The target was the FKBP-type PPIase domain of trigger factor from Moorella thermoacetica: GDIVTIDFKGTVDGQPYPGMEGNNYPLELGSGTFITGFEEQLVGARVNEERTVNVTFPSDYHEKDLAGKEAVFQVTVRGIKRKKLA

The starting design was a 93-residue minibinder: SNPVVDVVNADPNLELERFEVDGDEMVAIVRLPGGRYAIIIVEREGKTFLFSIDTYDKNDNELMSLSLKYYRSMFEAIEEAAAQLFAILRARQ

In silico complex, binder last:
């Protein structure tokens, strides 16, 4: 799918959560390579759009400190590209 | 078999310039096409591990950064760093 370049910062329980951030991170929508539930909330986004993305980690998530918890990401779309192979 | 090293060795356009593992830390520097490079760090933070991947252009300007954590083992963090390196390279960042 399309590649969205994003800035994002995550919080848990309203607090900044170190190791949940990125700048100019290229995410291919539909790839399944990023946090579950994150990619679908960026479908239809436009350049310079800001979105609040909410994910709830599964209760059986391998990271026990996050299992069953909600994380809130503030996302800014920096760019959108059609995926180009090779 | 370090998963980050495996991703680099599987791609002829990449070169592992530096690779160090010392206790609970790993640092890898990967040469990318066009004079770009990536710095990949895995390190302990308290009872968890995190990784970061930062890429730079040939003039040392930062192109992107990524930091994710809450891995219970160093190997799990390295596996995820490798998966993200692969995904970033497919996105051609």

The site centered on a strand edge of the target, Met20 to Pro26, with the aromatic Phe8, Tyr25 and Phe34 and the loops carrying Tyr17 to Gly19 and Tyr61 to Leu66 close at hand. The binder laid its fifth strand along that edge and its second helix alongside. Every structure and binding effect described here was computed rather than measured. Each variant was made from, and compared with, the best design so far, called the template.

## Variant 1: positions 68 and 92

The first variant swapped leucine 68 to lysine and arginine 92 to proline. Leu68, on the fifth strand, had rested against the target's Phe34, while Arg92, ending the helix, had no lasting partner. As a result of the swaps, predicted affinity decreased. No reliable binding pose emerged. A charge beside an aromatic ring or a proline in a helix could each have been responsible.

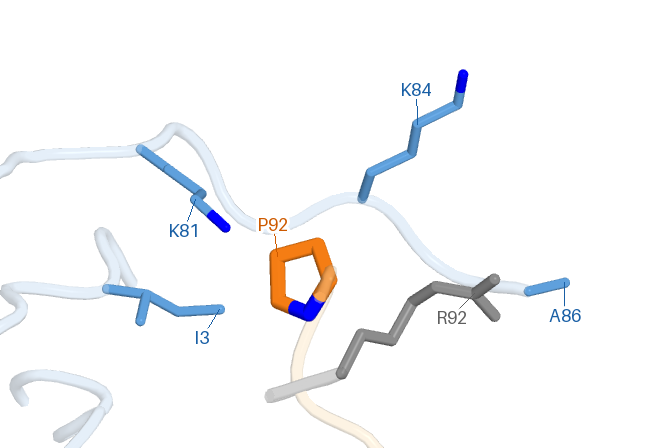
Arginine 92 to proline on the template's pose, near target Ile3 and Lys81, with the old side chain gray, the new one orange and target residues blue. In every panel, a dashed line is a polar contact in that particular model; only those that persist from model to model count as bonds in the text.

## Variant 2: position 70

Next came tyrosine 70 to proline, in the loop after the fifth strand. The tyrosine had touched the target's Tyr17, Glu63 and Leu66. Predicted target engagement improved, and this became the template. Pro70 kept target Tyr17 and Leu66 and added a backbone hydrogen bond to Tyr61. Binder Leu50 and Arg72 also gained contacts, so the rigid proline may have set the loop in a more useful shape.

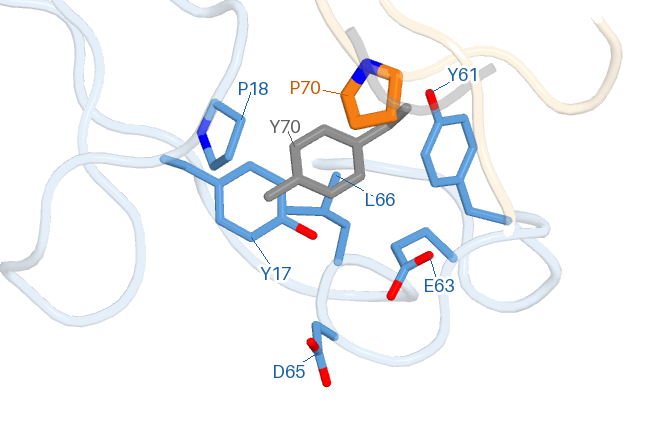
Tyrosine 70 to proline, with target Tyr17, Tyr61, Glu63 and Leu66.

## Variant 3: positions 68 and 71

Leucine 68 to histidine, against the target's Phe34, was paired with tyrosine 71 to glutamate, at a loop position that grazed His62. Once both were introduced, the binder was predicted to be far weaker. It could not be placed with confidence. Polar histidine probably suited the aromatic patch poorly, though the glutamate may have contributed.

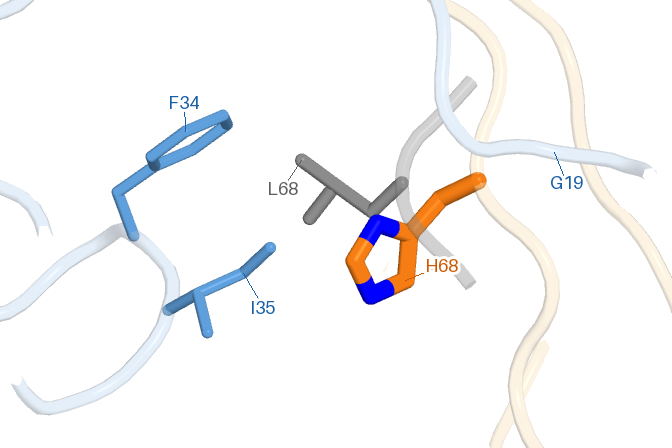
Leucine 68 to histidine on the template's pose, with target Gly19, Phe34 and Ile35.

## Variant 4: positions 69 and 83

This variant swapped lysine 69 to glycine and alanine 83 to arginine. Lys69, in the loop, had hydrogen-bonded to the target's Tyr61, and Ala83, in the helix, had no regular contact. Predicted affinity increased as a result, and both swaps were carried forward. Gly69 made a backbone hydrogen bond with target Gly19, while Arg83 found no steady partner. Glycine may have eased the turn into Pro70, but neither swap was tested alone.

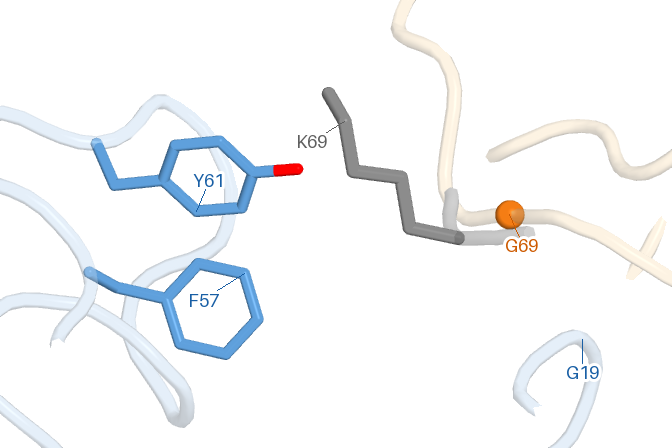
Lysine 69 to glycine, with target Gly19, Phe57 and Tyr61.

## Variant 5: positions 50 and 68

Leucine 50 to valine and leucine 68 to valine shortened side chains on the fourth and fifth strands, which had met the target's Pro18 and Phe34, respectively. Modelled engagement fell far below the template's. Both valines only brushed target Gly19, and binder Ala87 lost target Thr33. Being hydrophobic was apparently not enough without leucine's reach.

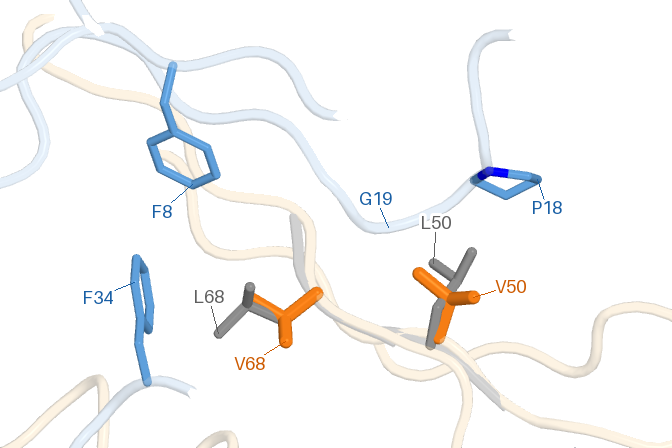
Leucines 50 and 68 to valine, with target Phe8, Pro18, Gly19 and Phe34.

## Variant 6: position 92

Arginine 92 to histidine replaced a residue that by now lay against the target's Pro26 and hydrogen-bonded to the backbone of Asn24. With histidine in place, predicted binding was neither tighter nor weaker, and the template stayed. His92 kept only the Pro26 contact, suggesting that the hydrogen bond was worth little.

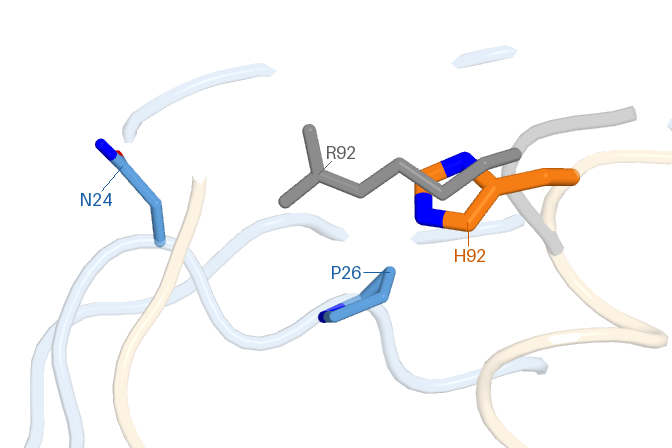
Arginine 92 to histidine, with target Asn24 and Pro26.

## Variant 7: positions 68 and 87

Leucine 68 to serine came with alanine 87 to asparagine. The leucine had touched the target's Phe34, and the helix alanine its Thr33. As a result of the pair, predicted affinity dropped sharply. No dependable pose was found. Serine likely left the aromatic patch uncovered, and asparagine may have crowded the helix face.

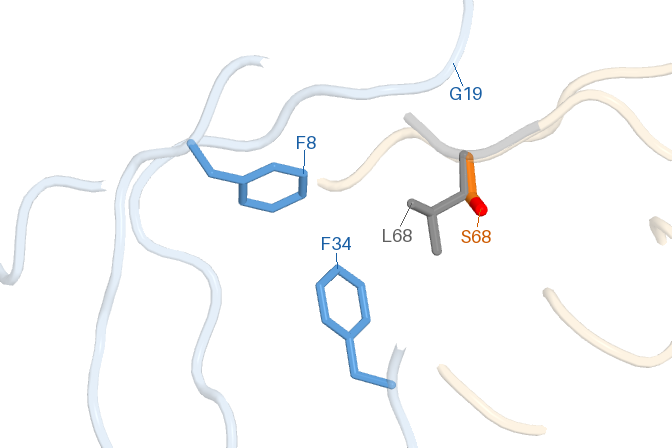
Leucine 68 to serine on the template's pose, with target Phe8, Gly19 and Phe34.

## Variant 8: positions 64 and 88

The swaps were methionine 64 to aspartate and isoleucine 88 to phenylalanine. Met64, on the fifth strand, had leaned on the target's Asn24, and Ile88, in the helix, on its Tyr25 and Pro26. The effect on computed engagement was a large reduction. The pose became uncertain, and either the new charge or the bulky ring could have disrupted packing.

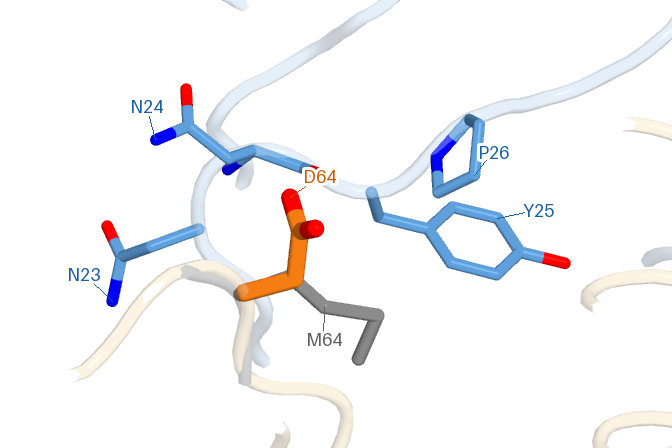
Methionine 64 to aspartate on the template's pose, with target Asn23 through Pro26.

## Variant 9: positions 50 and 72

Leucine 50 to phenylalanine was combined with arginine 72 to histidine, in the loop. The old residues had touched the target's Pro18 and His62, respectively. Once these swaps were made, the modelled binder became weaker. Phe50 covered target Pro18 and Gly19, and His72 hydrogen-bonded to Glu63, but binder Pro70 lost target Leu66. The new contacts may have come at the cost of the loop's fit.

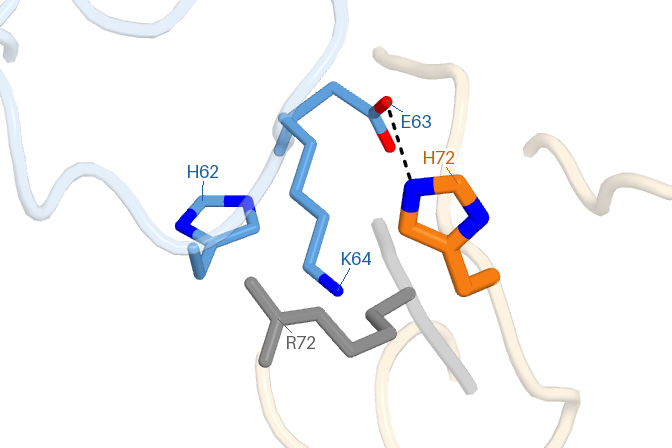
Arginine 72 to histidine, with target His62, Glu63 and Lys64.

## Variant 10: positions 71 and 92

This variant swapped tyrosine 71 to histidine and arginine 92 to alanine. Tyr71 had grazed the target's His62, and Arg92 had engaged its Asn24 and Pro26. As a result, predicted affinity rose, and the variant became the template. His71 still grazed His62, Ala92 just reached target Lys81, and binder Gln93 gained a backbone hydrogen bond to that lysine. The helix end may have settled better, though the credit cannot be divided between the swaps.

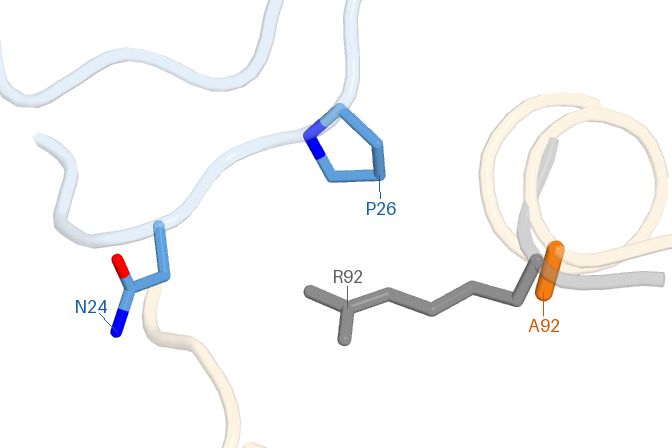
Arginine 92 to alanine, with target Asn24 and Pro26.

## Variant 11: positions 48 and 66

Threonine 48 to glycine, on the fourth strand, accompanied leucine 66 to alanine, on the fifth. Thr48 had skimmed the target's Glu63, while binder Leu66 had sat against target Phe8 and Tyr25. Predicted engagement was greatly reduced. Gly48 had no stable contact, Ala66 reached only Tyr25, and the helix lost target Thr33. Binder Leu68 picked up Phe8, apparently without making up for the missing bulk.

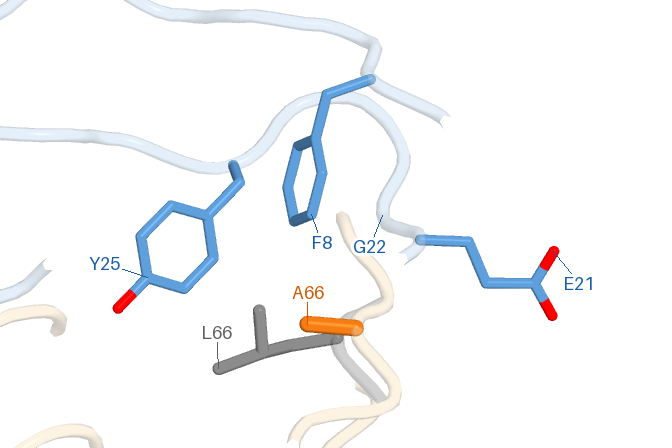
Leucine 66 to alanine, with target Phe8, Glu21, Gly22 and Tyr25.

## Variant 12: positions 70 and 87

Proline 70 to lysine was paired with alanine 87 to threonine. Pro70 had nestled among the target's Tyr17, His62, Glu63 and Leu66, with backbone hydrogen bonds to Tyr61 and His62. Ala87 had touched target Thr33. With both swaps introduced, the binder was expected to be much weaker. Lys70 kept most of the packing but neither bond, and Thr87 lost Thr33. A looser loop and a displaced helix were both plausible causes.

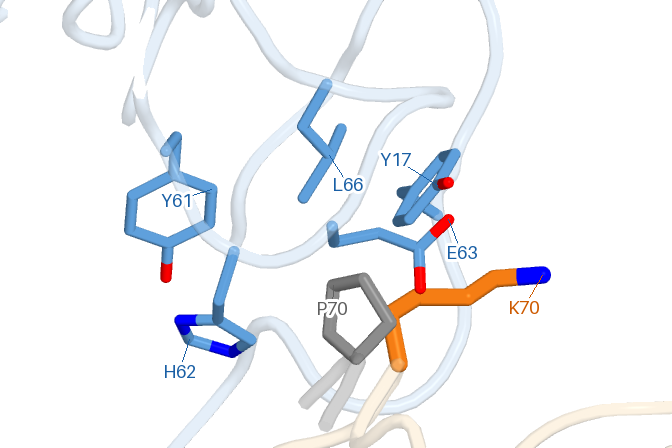
Proline 70 to lysine, with target Tyr17, Tyr61, His62, Glu63 and Leu66.

## Variant 13: positions 67 and 69

Serine 67 to leucine and glycine 69 to leucine changed residues whose backbones had paired with the target's Gly19, Met20 and Glu21. Computed affinity decreased steeply as a result. The leucines added packing along that stretch, but the backbone bond to Met20 disappeared, as did one from binder Ser65 to target Asn23. Larger side chains probably distorted the strand pairing.

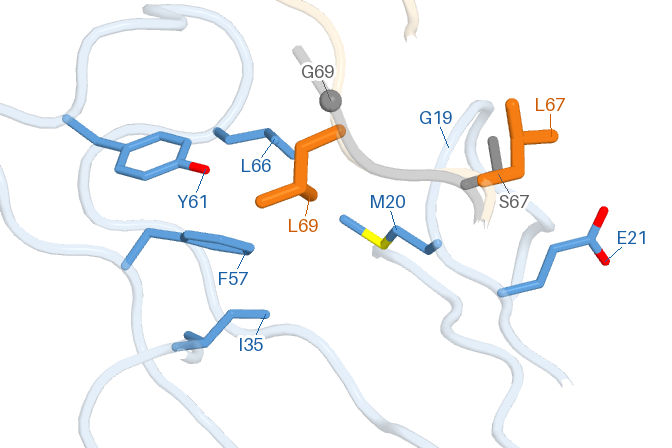
Serine 67 and glycine 69 to leucine, with target Gly19, Met20, Glu21 and Tyr61.

## Variant 14: positions 86 and 92

Two helix swaps followed, phenylalanine 86 to arginine and alanine 92 to glutamine. Phe86 had no consistent contact, and Ala92 had brushed the target's Lys81. Predicted engagement was comparable to that of the template, which was retained. Arg86 found no partner, Gln92 grazed target Pro26, and binder Arg83 reached target Thr33. Both swapped positions seemed peripheral.

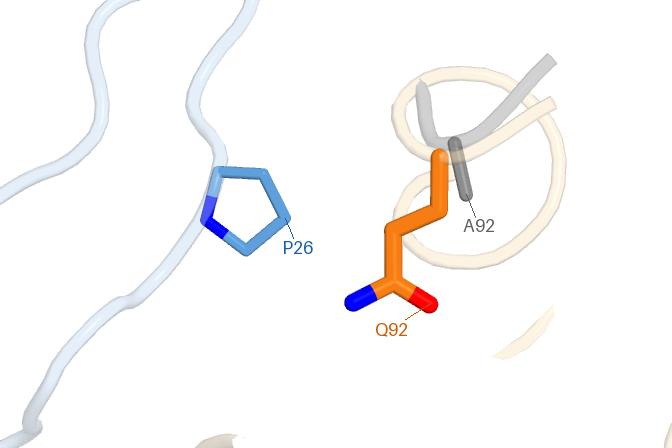
Alanine 92 to glutamine, with target Pro26.

## Variant 15: positions 66 and 90

Leucine 66 to serine came with arginine 90 to glutamate. The leucine had covered the target's Phe8 and Tyr25, and the helix arginine had formed a salt bridge with its Glu28. Once both were in, modelled binding became far weaker. Ser66 touched only Tyr25, the salt bridge vanished, and the helix lost target Thr33. The resemblance to variant 11 pointed to position 66, with charge repulsion possibly adding to the loss.

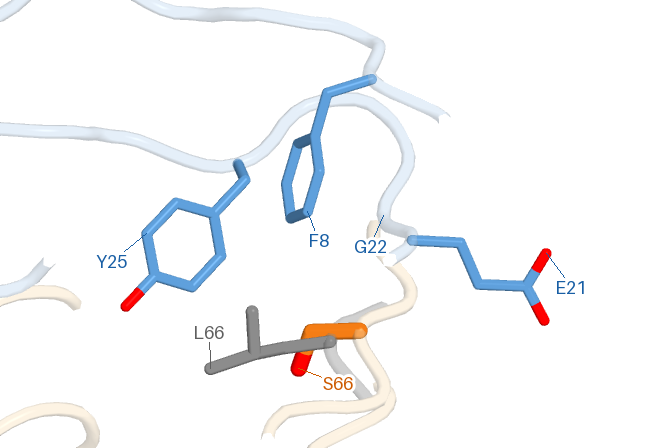
Leucine 66 to serine, with target Phe8, Glu21, Gly22 and Tyr25.

## Variant 16: positions 64 and 68

Methionine 64 to leucine and leucine 68 to threonine altered the residues facing the target's Asn24 and Phe34. As a result, predicted affinity fell a long way. There was no trustworthy pose to inspect. Threonine, shorter and more polar than leucine, was the likelier cause, given the other variants at 68.

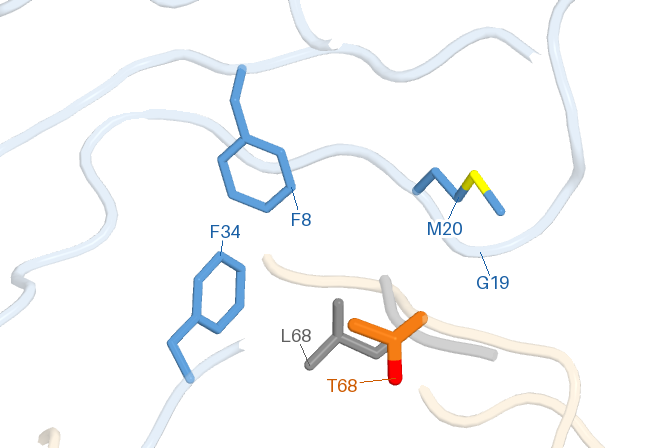
Leucine 68 to threonine on the template's pose, with target Phe8, Met20 and Phe34.

## Variant 17: positions 48 and 66

Threonine 48 to asparagine was joined by leucine 66 to asparagine. The threonine had lightly touched the target's Glu63, and the leucine had packed against its Phe8 and Tyr25. Computed engagement was much lower than the template's. The binder had no convincing placement, plausibly because a polar amide was a poor partner for two aromatic rings.

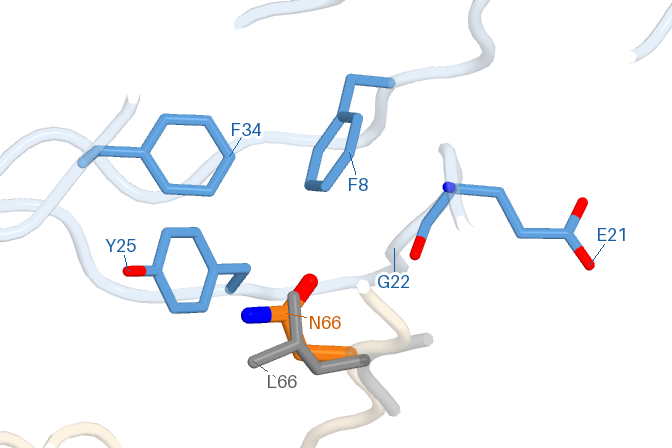
Leucine 66 to asparagine on the template's pose, with target Phe8, Tyr25 and Phe34.

## Variant 18: positions 45 and 91

This variant swapped glutamate 45 to alanine and alanine 91 to glycine. Glu45, on the third strand, had touched the target's Pro18. Ala91, in the helix, had met target Ile3 and Pro26 and made a backbone hydrogen bond to Lys81. Once both were trimmed, the binder was predicted to be weaker. Ala45 lost Pro18, and Gly91 only skimmed its former partners. Lost packing, and perhaps a more flexible helix, could explain the decline.

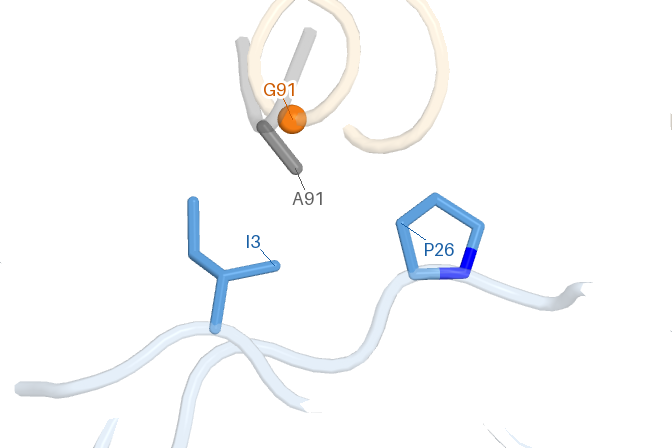
Alanine 91 to glycine, with target Ile3 and Pro26.

## What the predictions favored

The best design was variant 10, with a confidently modelled interface and far better predicted binding than the start. It carried lysine 69 to glycine, tyrosine 70 to proline, tyrosine 71 to histidine, alanine 83 to arginine and arginine 92 to alanine.

Its sequence was: SNPVVDVVNADPNLELERFEVDGDEMVAIVRLPGGRYAIIIVEREGKTFLFSIDTYDKNDNELMSLSLGPHRSMFEAIEEAARQLFAILRAAQ

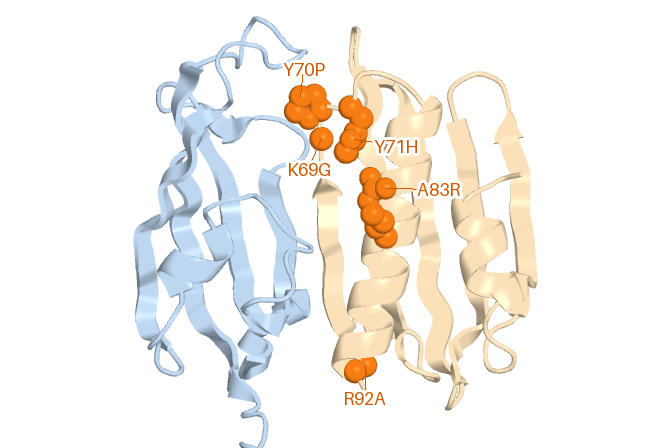
The final complex, with the target pale blue, the binder pale orange and side chains that differ from the start as orange spheres.

The predictions favored a binder strand paired with the target's backbone from Gly19 to Asn24, with leucines at binder positions 66 and 68 covering target Phe8, Tyr25 and Phe34. Every variant that made either leucine shorter, polar or charged fared worse, although each carried a second swap. Small residues suited binder positions 67 and 69. Proline at 70, facing the target's Tyr17 and its Tyr61 loop, gave the only gain traced to a single swap.

On the binder's helix, the preferred design kept Gln84 and Ala87 against target Thr33, Ile88 against Tyr25, Arg90 opposite Glu28, and Ala91 against Ile3 and Pro26. Binder positions 86 and 92 appeared more tolerant. The changes to avoid, by these predictions, were those that uncovered the target's aromatic patch, added bulk at 67 and 69, or disturbed the close fit of the helix alanines.